Nanobody design against Mini-ribonuclease 3

Target, Mini-ribonuclease 3: MEEEGLLYAAPGKDPRLMQPLVLAYIGDAVYELMIRQYLIAQPNQRVHHLHQEATSYVSAKSQAKALDIWTPLLDEEELDIVRRGRNAKSGSAPRNTDIVIYRLATGFECLIGYLYCARRFGRLRELMDLILGKPLAGEASGAGPQHVAEPDPASDQPSEGD

Starting nanobody, numbered sequentially along its chain: QVQLQESGGGSVQPGGSLTLSCAASGYTSSTIAMGWFRQAPGKENEGVAAIVVKLGPTTYADSVKGRFTISRDNAKDTVYLRMNSLKPEDTAIYYCASLNIIPGERKYRYYWGQGTQVTVSS

Here is the predicted structure of the unmutated complex.
Amino acid sequence: MEEEGLLYAAPGKDPRLMQPLVLAYIGDAVYELMIRQYLIAQPNQRVHHLHQEATSYVSAKSQAKALDIWTPLLDEEELDIVRRGRNAKSGSAPRNTDIVIYRLATGFECLIGYLYCARRFGRLRELMDLILGKPLAGEASGAGPQHVAEPDPASDQPSEGD
Amino acid sequence: QVQLQESGGGSVQPGGSLTLSCAASGYTSSTIAMGWFRQAPGKENEGVAAIVVKLGPTTYADSVKGRFTISRDNAKDTVYLRMNSLKPEDTAIYYCASLNIIPGERKYRYYWGQGTQVTVSS
């Protein structure tokens, strides 16, 4: 069921129509949850270590860097969501935070909140994997150096004719 | 286009150490992550270690945690794999890999080095 895909309750409104700061509000929590889930899957589960690691991921600076990684991979709808979050009026930035970085982080959280409320969990996982390095650090069936080790003399045939 | 050049492979006895390096050249500004894969005879490719270039996180395969360390020299676009406590099962061709954004296509692609042999034998 669509409502059961979210942990508790559906937002009751089309995510495309939700206010950007509301999306960022839930996106902040969803991102923290995903980061904490990632961290507790690691061998070292000492609480002080978990705190230190989580803080480094969820800071506005780290979120801005993560958004920079994502931006060239976002489609027009996703870019629009990010832009709405970046441009949303929220008052002043938190103490000791550059206003530009704060707005980038808000755009980042807005996108996460949108994807979560729209139940695009596969897309969220794909984007998270990129900033956690997973595409290069696990069993990747089909991924490999075949193209590099063996130039593609046999498999390049029909694509050139088209 | 990104080009990757590995070095540092060779033969070592069990318990020994080696450091692999991979120098990246070309369009390195589009690099999301760099890492190492390995392929042993008769086995599938295994992702060994990765570093997210701009953000910094590192990830390791369970089989190498605690023994291998990936690092990056930001000034030289070079990543290193320091391999300690080497075992015969670490024998493989090690490939440097780069995950790069394809401009204008909203996609990423793997680029691979030529590979460097690591042999761990008695």

All structures and outcomes here are computed predictions, with no binding measurements behind them.

1. In the starting binder, CDR2 residue V52 rests against the target's I131 and L132. What is the predicted verdict on V52K? Strongly unfavorable: the model cannot place the variant on the target with confidence. Lysine probably brings a charge into a hydrophobic contact where it cannot stay solvated. The starting design remains the running best.

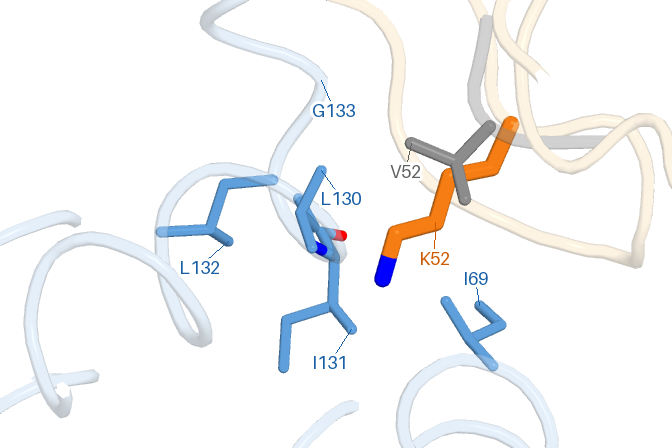
V52K laid onto the earlier pose near target I69 and L130 to G133, with the old side chain gray, the new one orange and target residues blue. Throughout, dashed lines are the polar contacts of just the one model drawn; the text follows the consensus of the predictions, so the two can differ.

2. The binder's L55, in CDR2, nestles among target S62, K65, A66, I69 and I131, while K107, in CDR3, only grazes target L73. Do L55P and K107N strengthen predicted binding? No, it becomes far weaker, with no reliable pose. Proline shortens the side chain and constrains the backbone, making it the likelier cause, though the edits are not tested apart. Both are dropped.

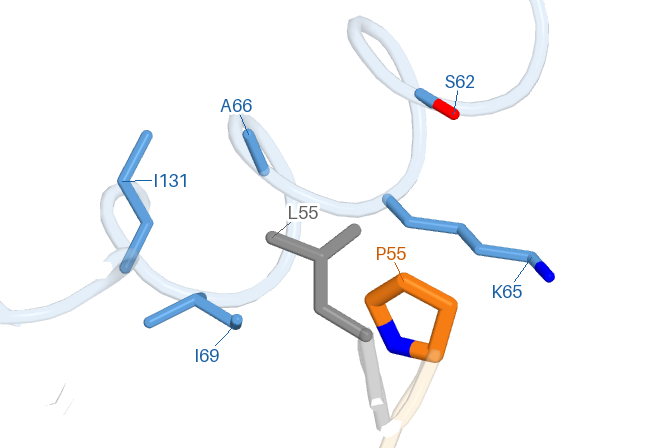
L55P laid onto the earlier pose, with target S62, K65, A66, I69 and I131.

3. In the binder's CDR3, L99 lies against target P135 and L136, and I101 against target P72 and L73. How does the variant with L99S and I101L fare against the running best? It fares worse in the prediction and is set aside. L101 keeps the same partners, but S99 reaches only L136. The pose shifts, with contacts traded elsewhere, and binder I32 leaves target I69. Small, polar serine may cover this hydrophobic patch poorly, although I101L could contribute.

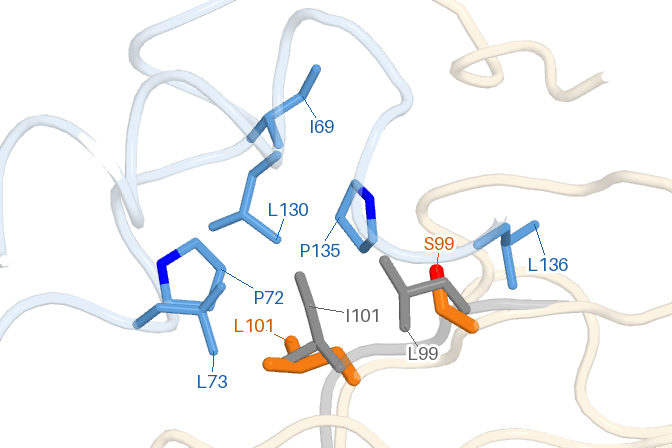
L99S and I101L beside target P72, L73, P135 and L136.

4. Binder L55 sits against the target helix bearing K65, A66 and I69, and R106, in CDR3, lies along target L73 and D75. Could L55Q and R106Y boost affinity? No, predicted binding falls sharply and the placement becomes uncertain. Glutamine puts a polar amide in a largely nonpolar site, and tyrosine removes a positive charge beside an acidic stretch. Either could be responsible, and neither is kept.

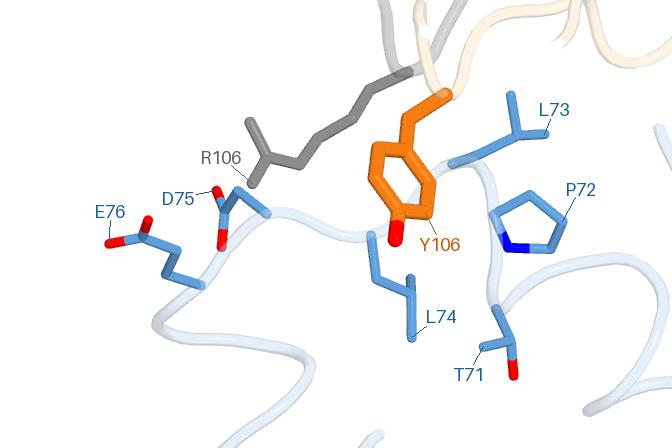
R106Y laid onto the earlier pose, along target T71 to E76.

5. Binder L99 covers target P135 and L136. What is the computed verdict on L99D alone? Very unfavorable: no dependable complex emerges, and leucine stays. Proline and leucine side chains offer a carboxylate nothing to pair with, so taking aspartate out of water here is probably costly.

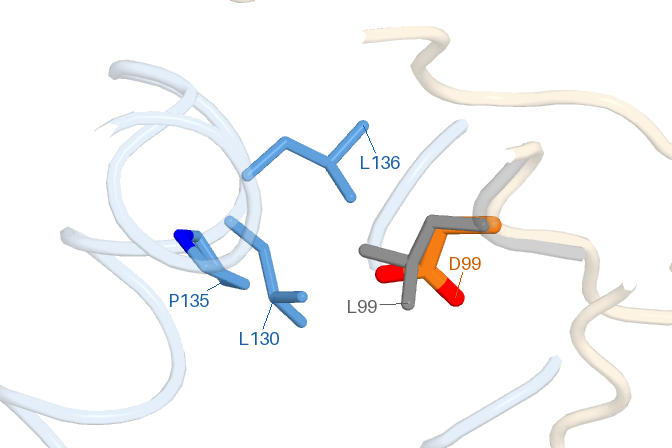
L99D laid onto the earlier pose, near target L130, P135 and L136.

6. The binder's Y110, in CDR3, hydrogen-bonds to the backbone of target P135 and leans on target L136. Does Y110M strengthen predicted binding? Yes, and the variant becomes the running best. Methionine gives up the hydrogen bond but lies against both P135 and L136. Elsewhere, binder D62 meets target P43, while binder T59 loses its bond to the target backbone at L132. A flexible, nonpolar chain may suit this patch, but with contacts lost as well as gained, the cause is unclear.

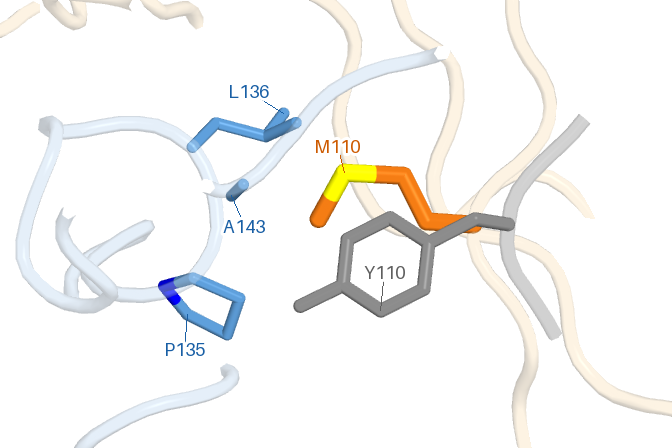
Y110M beside target P135, L136 and A143.

7. Binder K54, in CDR2, forms a salt bridge with target D68, and M110 rests on target P135 and L136. How does the variant with K54L and M110Y compare with the running best? It is predicted to fare worse and is not kept. L54 meets target K65, A66, I69 and I131, while neighboring binder L55 loses I131. Y110 recovers its bond to the P135 backbone. Losing the salt bridge may matter, but the pair also reverses the preceding gain, so the cost cannot be assigned to K54L.

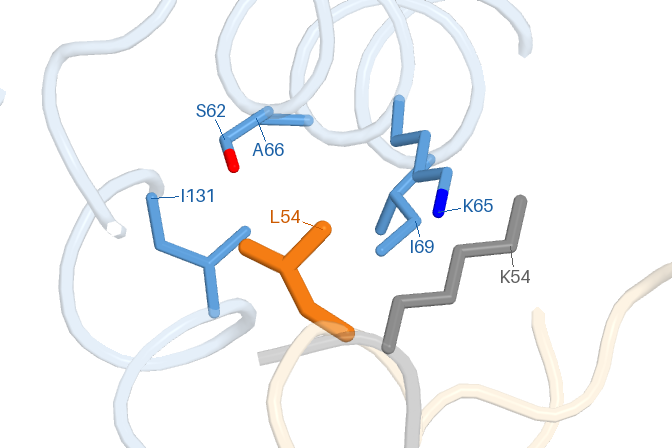
K54L with the old binder laid onto the new pose, near target S62, K65, A66, I69 and I131.

8. In the binder's CDR3, A97 just brushes target L136, and Y108 lies across target L73, E126 and L130. Could A97I and Y108W raise affinity? No, modelled binding is much weaker, without a trustworthy pose, and both are discarded. Each edit adds bulk, so crowding at the base of the loop or against the target is a plausible explanation.

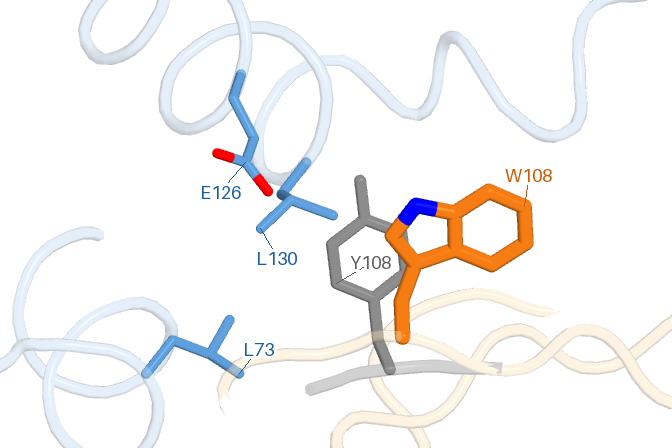
Y108W laid onto the earlier pose, with target L73, E126 and L130.

9. In the running best, binder L55 touches target S62, K65 and I131. What is the predicted verdict on L55W? Heavily unfavorable: the model finds no convincing placement, so leucine remains. Tryptophan is hydrophobic too, which suggests that this site also selects for size and shape and cannot hold a broad, rigid ring.

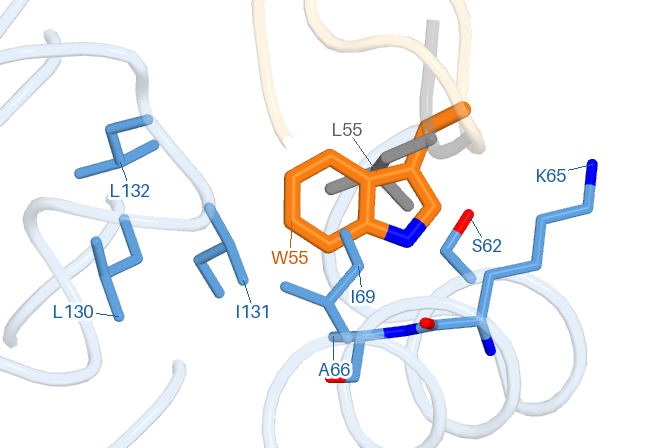
L55W laid onto the earlier pose, among target S62, K65, A66, I69 and I131.

10. Binder T59, in CDR2, makes only glancing contact with target Y38, L132 and A137, while L99 touches target P135. Do T59S and L99W strengthen binding in the model? No, they weaken it greatly and are dropped. S59 hydrogen-bonds to the backbone of target G133, and W99 covers P135 and L136. However, binder M110 loses P135, and binder L55 and D62 lose target S62 and P43, respectively. The large ring may displace its neighbors, though its effect is not isolated.

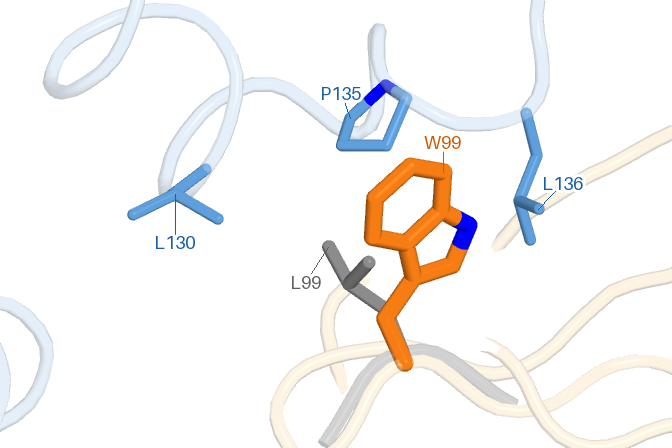
L99W against target L130, P135 and L136.

11. Binder L55 contacts target S62, K65 and I131, and binder Y108 contacts target L73, E126 and L130. How does the variant with L55E and Y108P fare? Far worse than the running best in the prediction, with its position on the target unresolved. Glutamate would bring charge up against I131, while proline removes an aromatic surface and restricts CDR3. Either might suffice, and neither is carried forward.

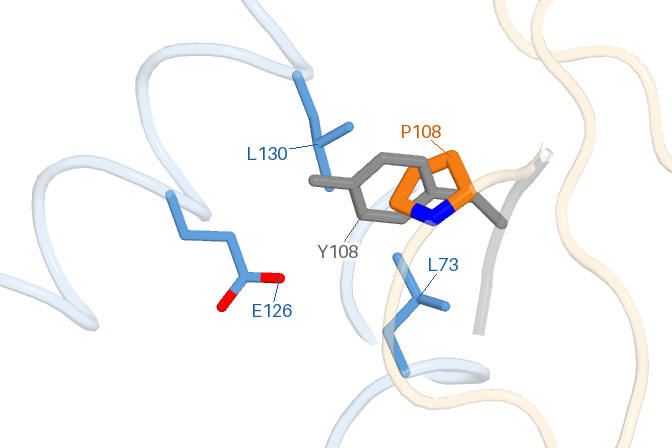
Y108P laid onto the earlier pose, near target L73, E126 and L130.

12. Binder A33, in CDR1, touches target L136, and binder P57, in CDR2, lies against the target's Y57. Could A33M and P57F boost affinity? Yes, binding is predicted to improve, and both enter the running best. M33 extends to target L130, G133 and P135, and F57 keeps the contact with Y57. Binder K54 settles against target D68, L55 regains target A66, and T59 again bonds to the target's L132 backbone. Methionine may fill space that alanine leaves empty, and phenylalanine offers the tyrosine an aromatic partner, but their shares are unknown.

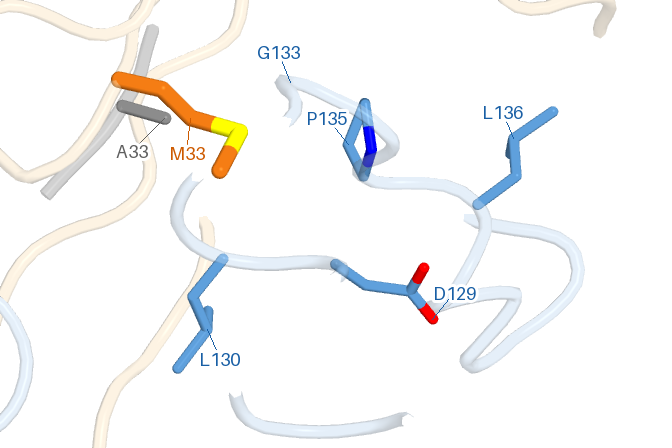
A33M beside target D129, L130, G133, P135 and L136.

13. Binder F57 rests on the target's Y57, whereas R109, in CDR3, has no lasting target contact. What is the computed verdict on F57L with R109Y? Unfavorable: weaker binding, so the running best stands. L57 touches target Y57 and L132, and Y109 reaches target E150. Yet binder L55 loses target A66, T59 loses its bond to the target's L132 backbone, and Y108 loses one to target E126. An aromatic residue at binder position 57 may seat CDR2 better, though R109Y could equally be the cause.

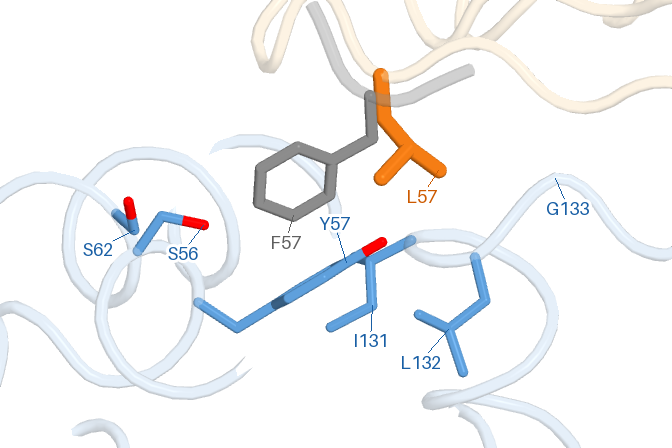
F57L near target S56, Y57, S62 and L132.

14. Binder L55 fits among target S62, K65, A66, I69 and I131, and binder T59 hydrogen-bonds to target Y38 and the L132 backbone. Do L55Y and T59F strengthen predicted binding? No, it is much weaker, and both are rejected. The pose moves: Y55 lies along target K65, D68 and I69 and hydrogen-bonds to D68, while F59 covers target I131 to G133 without threonine's hydrogen bonds. Binder V52, K54 and F57 lose target I131, I69 and Y57, respectively. The added rings seem to lever CDR2 out of place.

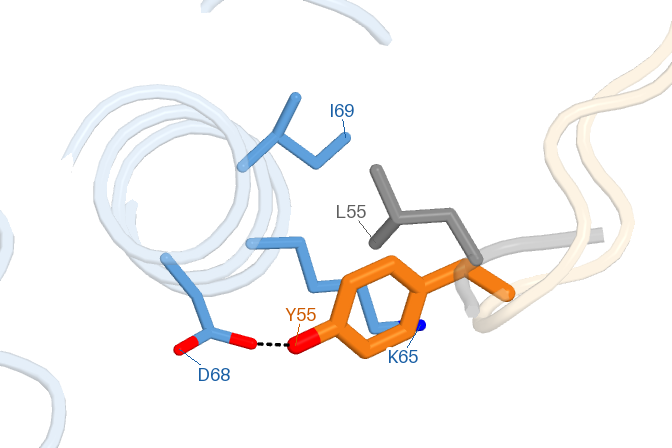
L55Y with the old binder laid onto the new pose, beside target K65, D68 and I69.

15. Binder L55 still spans target S62, K65, A66, I69 and I131. How does the L55I variant fare against the running best? About equally in the prediction, and leucine is retained. I55 keeps K65, A66 and I69 but misses S62 and I131, and binder K54 lies less closely against target D68. Matching leucine's size and aliphatic character appears to be enough, even with different branching.

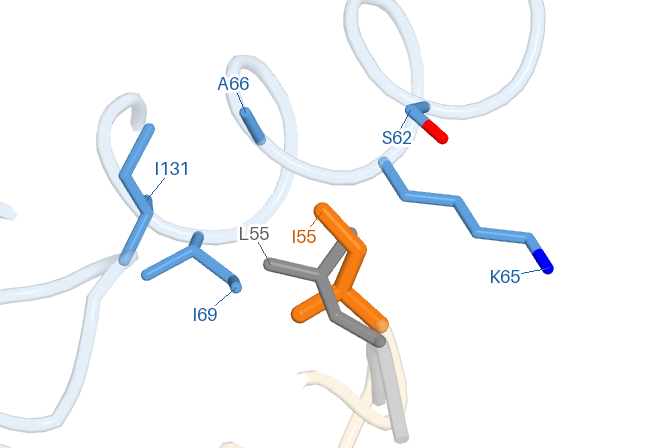
L55I among target S62, K65, A66, I69 and I131.

16. Binder M110 now only skims target P135, and its CDR3 neighbor Y111 has no persistent target contact. Could M110Y and Y111G raise affinity? Yes, modelled binding improves, and the running best takes both edits. Y110 hydrogen-bonds to the backbone of target P135 and lies against P135, L136 and A143, while G111 makes no lasting contact. Tyrosine loses to methionine in trial 6, so its value probably depends on its surroundings, which now include binder M33 and G111. Glycine may help the loop adjust, but neither edit is tested alone here.

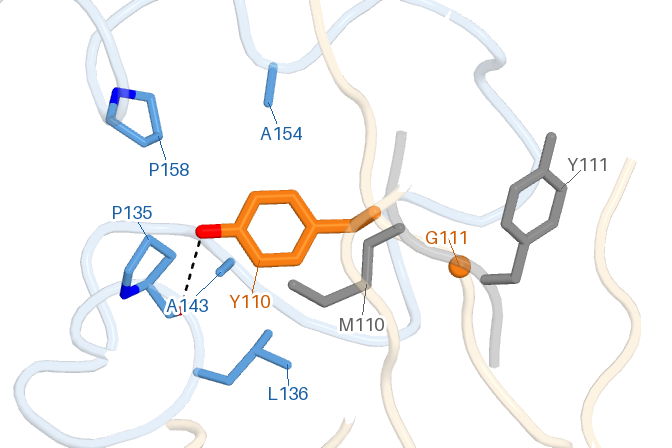
M110Y and Y111G near target P135, L136, A143, A154 and P158.

17. Binder V52 touches target I131. What is the predicted verdict on V52I? Indifferent: no real change, and valine stays. I52 meets the same target residue and gains no other. Together with V52K, this suggests that nonpolar character matters more here than one extra carbon.

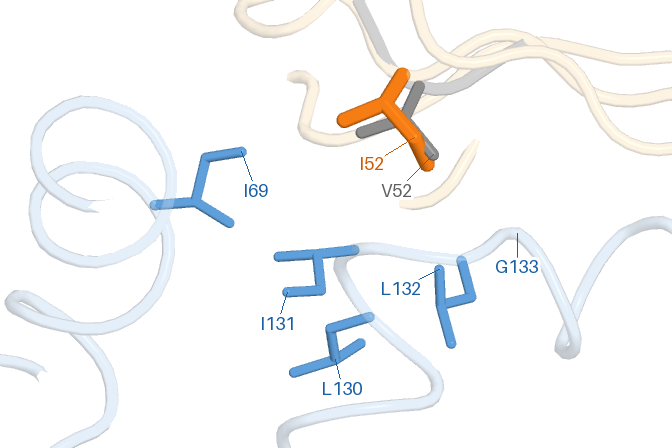
V52I near target I69, L130, I131, L132 and G133.

18. In the binder's CDR3, I102 has no stable target contact, while Y108 touches target L73, L130 and S159. Do I102G and Y108F strengthen predicted binding? No, it drops steeply, and neither is kept. G102 stays clear of the target, and F108 keeps L73 and L130 but loses S159. Binder K54 loosens against target D68 and I69, and binder R106 loses its bond to the target's L74 backbone. The missing hydroxyl or a floppier loop could be responsible; the contacts do not settle which.

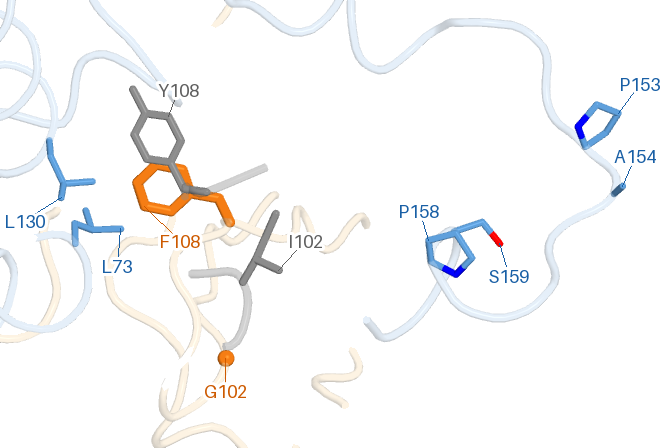
Y108F and I102G near target L73, L130, P153, A154, P158 and S159.

The best design overall comes from trial 16. It differs from the start by A33M, P57F and Y111G, with tyrosine restored at position 110. It is predicted to bind far better than the start, and its interface is modelled with confidence.

Final nanobody: QVQLQESGGGSVQPGGSLTLSCAASGYTSSTIMMGWFRQAPGKENEGVAAIVVKLGFTTYADSVKGRFTISRDNAKDTVYLRMNSLKPEDTAIYYCASLNIIPGERKYRYGWGQGTQVTVSS

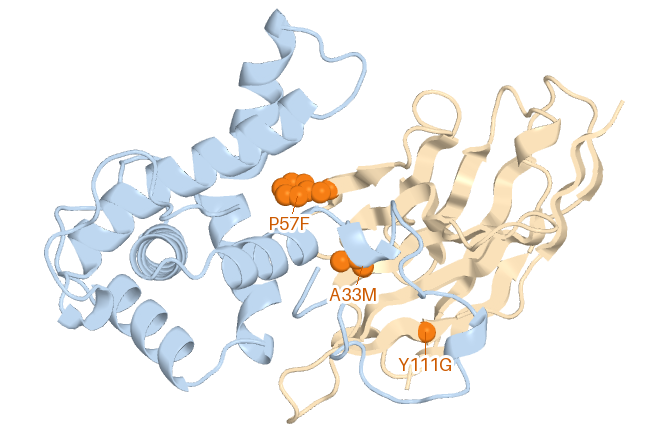
The whole final complex, with the target pale blue, the binder pale orange and side chains that differ from the start as orange spheres.

The predictions favor well-fitted nonpolar side chains over the target's L130 to L136 stretch and its helix around A66 and I69. In the binder, that means valine or isoleucine at 52, leucine or isoleucine at 55, and leucine at 99. Methionine at 33 and phenylalanine at 57, facing target Y57, are favored as a pair. Position 110 covers target P135 and L136, with methionine preferred in the starting context and tyrosine in the final one, alongside glycine at 111.

Around this core, the best model has binder K54 and R106 forming salt bridges with target D68 and E76, T59 hydrogen-bonding to target Y38 and the L132 backbone, and I101 and Y108 covering target L73. These positions are edited only in pairs, so their individual importance is less certain. The binder's unedited framework residues F37, N45, G47, Y95 and W112 hold the target segment from L136 to Q146.

The predictions most clearly disfavor lysine at binder position 52, aspartate at 99 and tryptophan at 55. Paired edits also argue against polar residues, proline or tyrosine at 55, serine or tryptophan at 99, and replacing Y108. Contacts gained by a new side chain are no guarantee of better predicted binding when its neighbors lose theirs.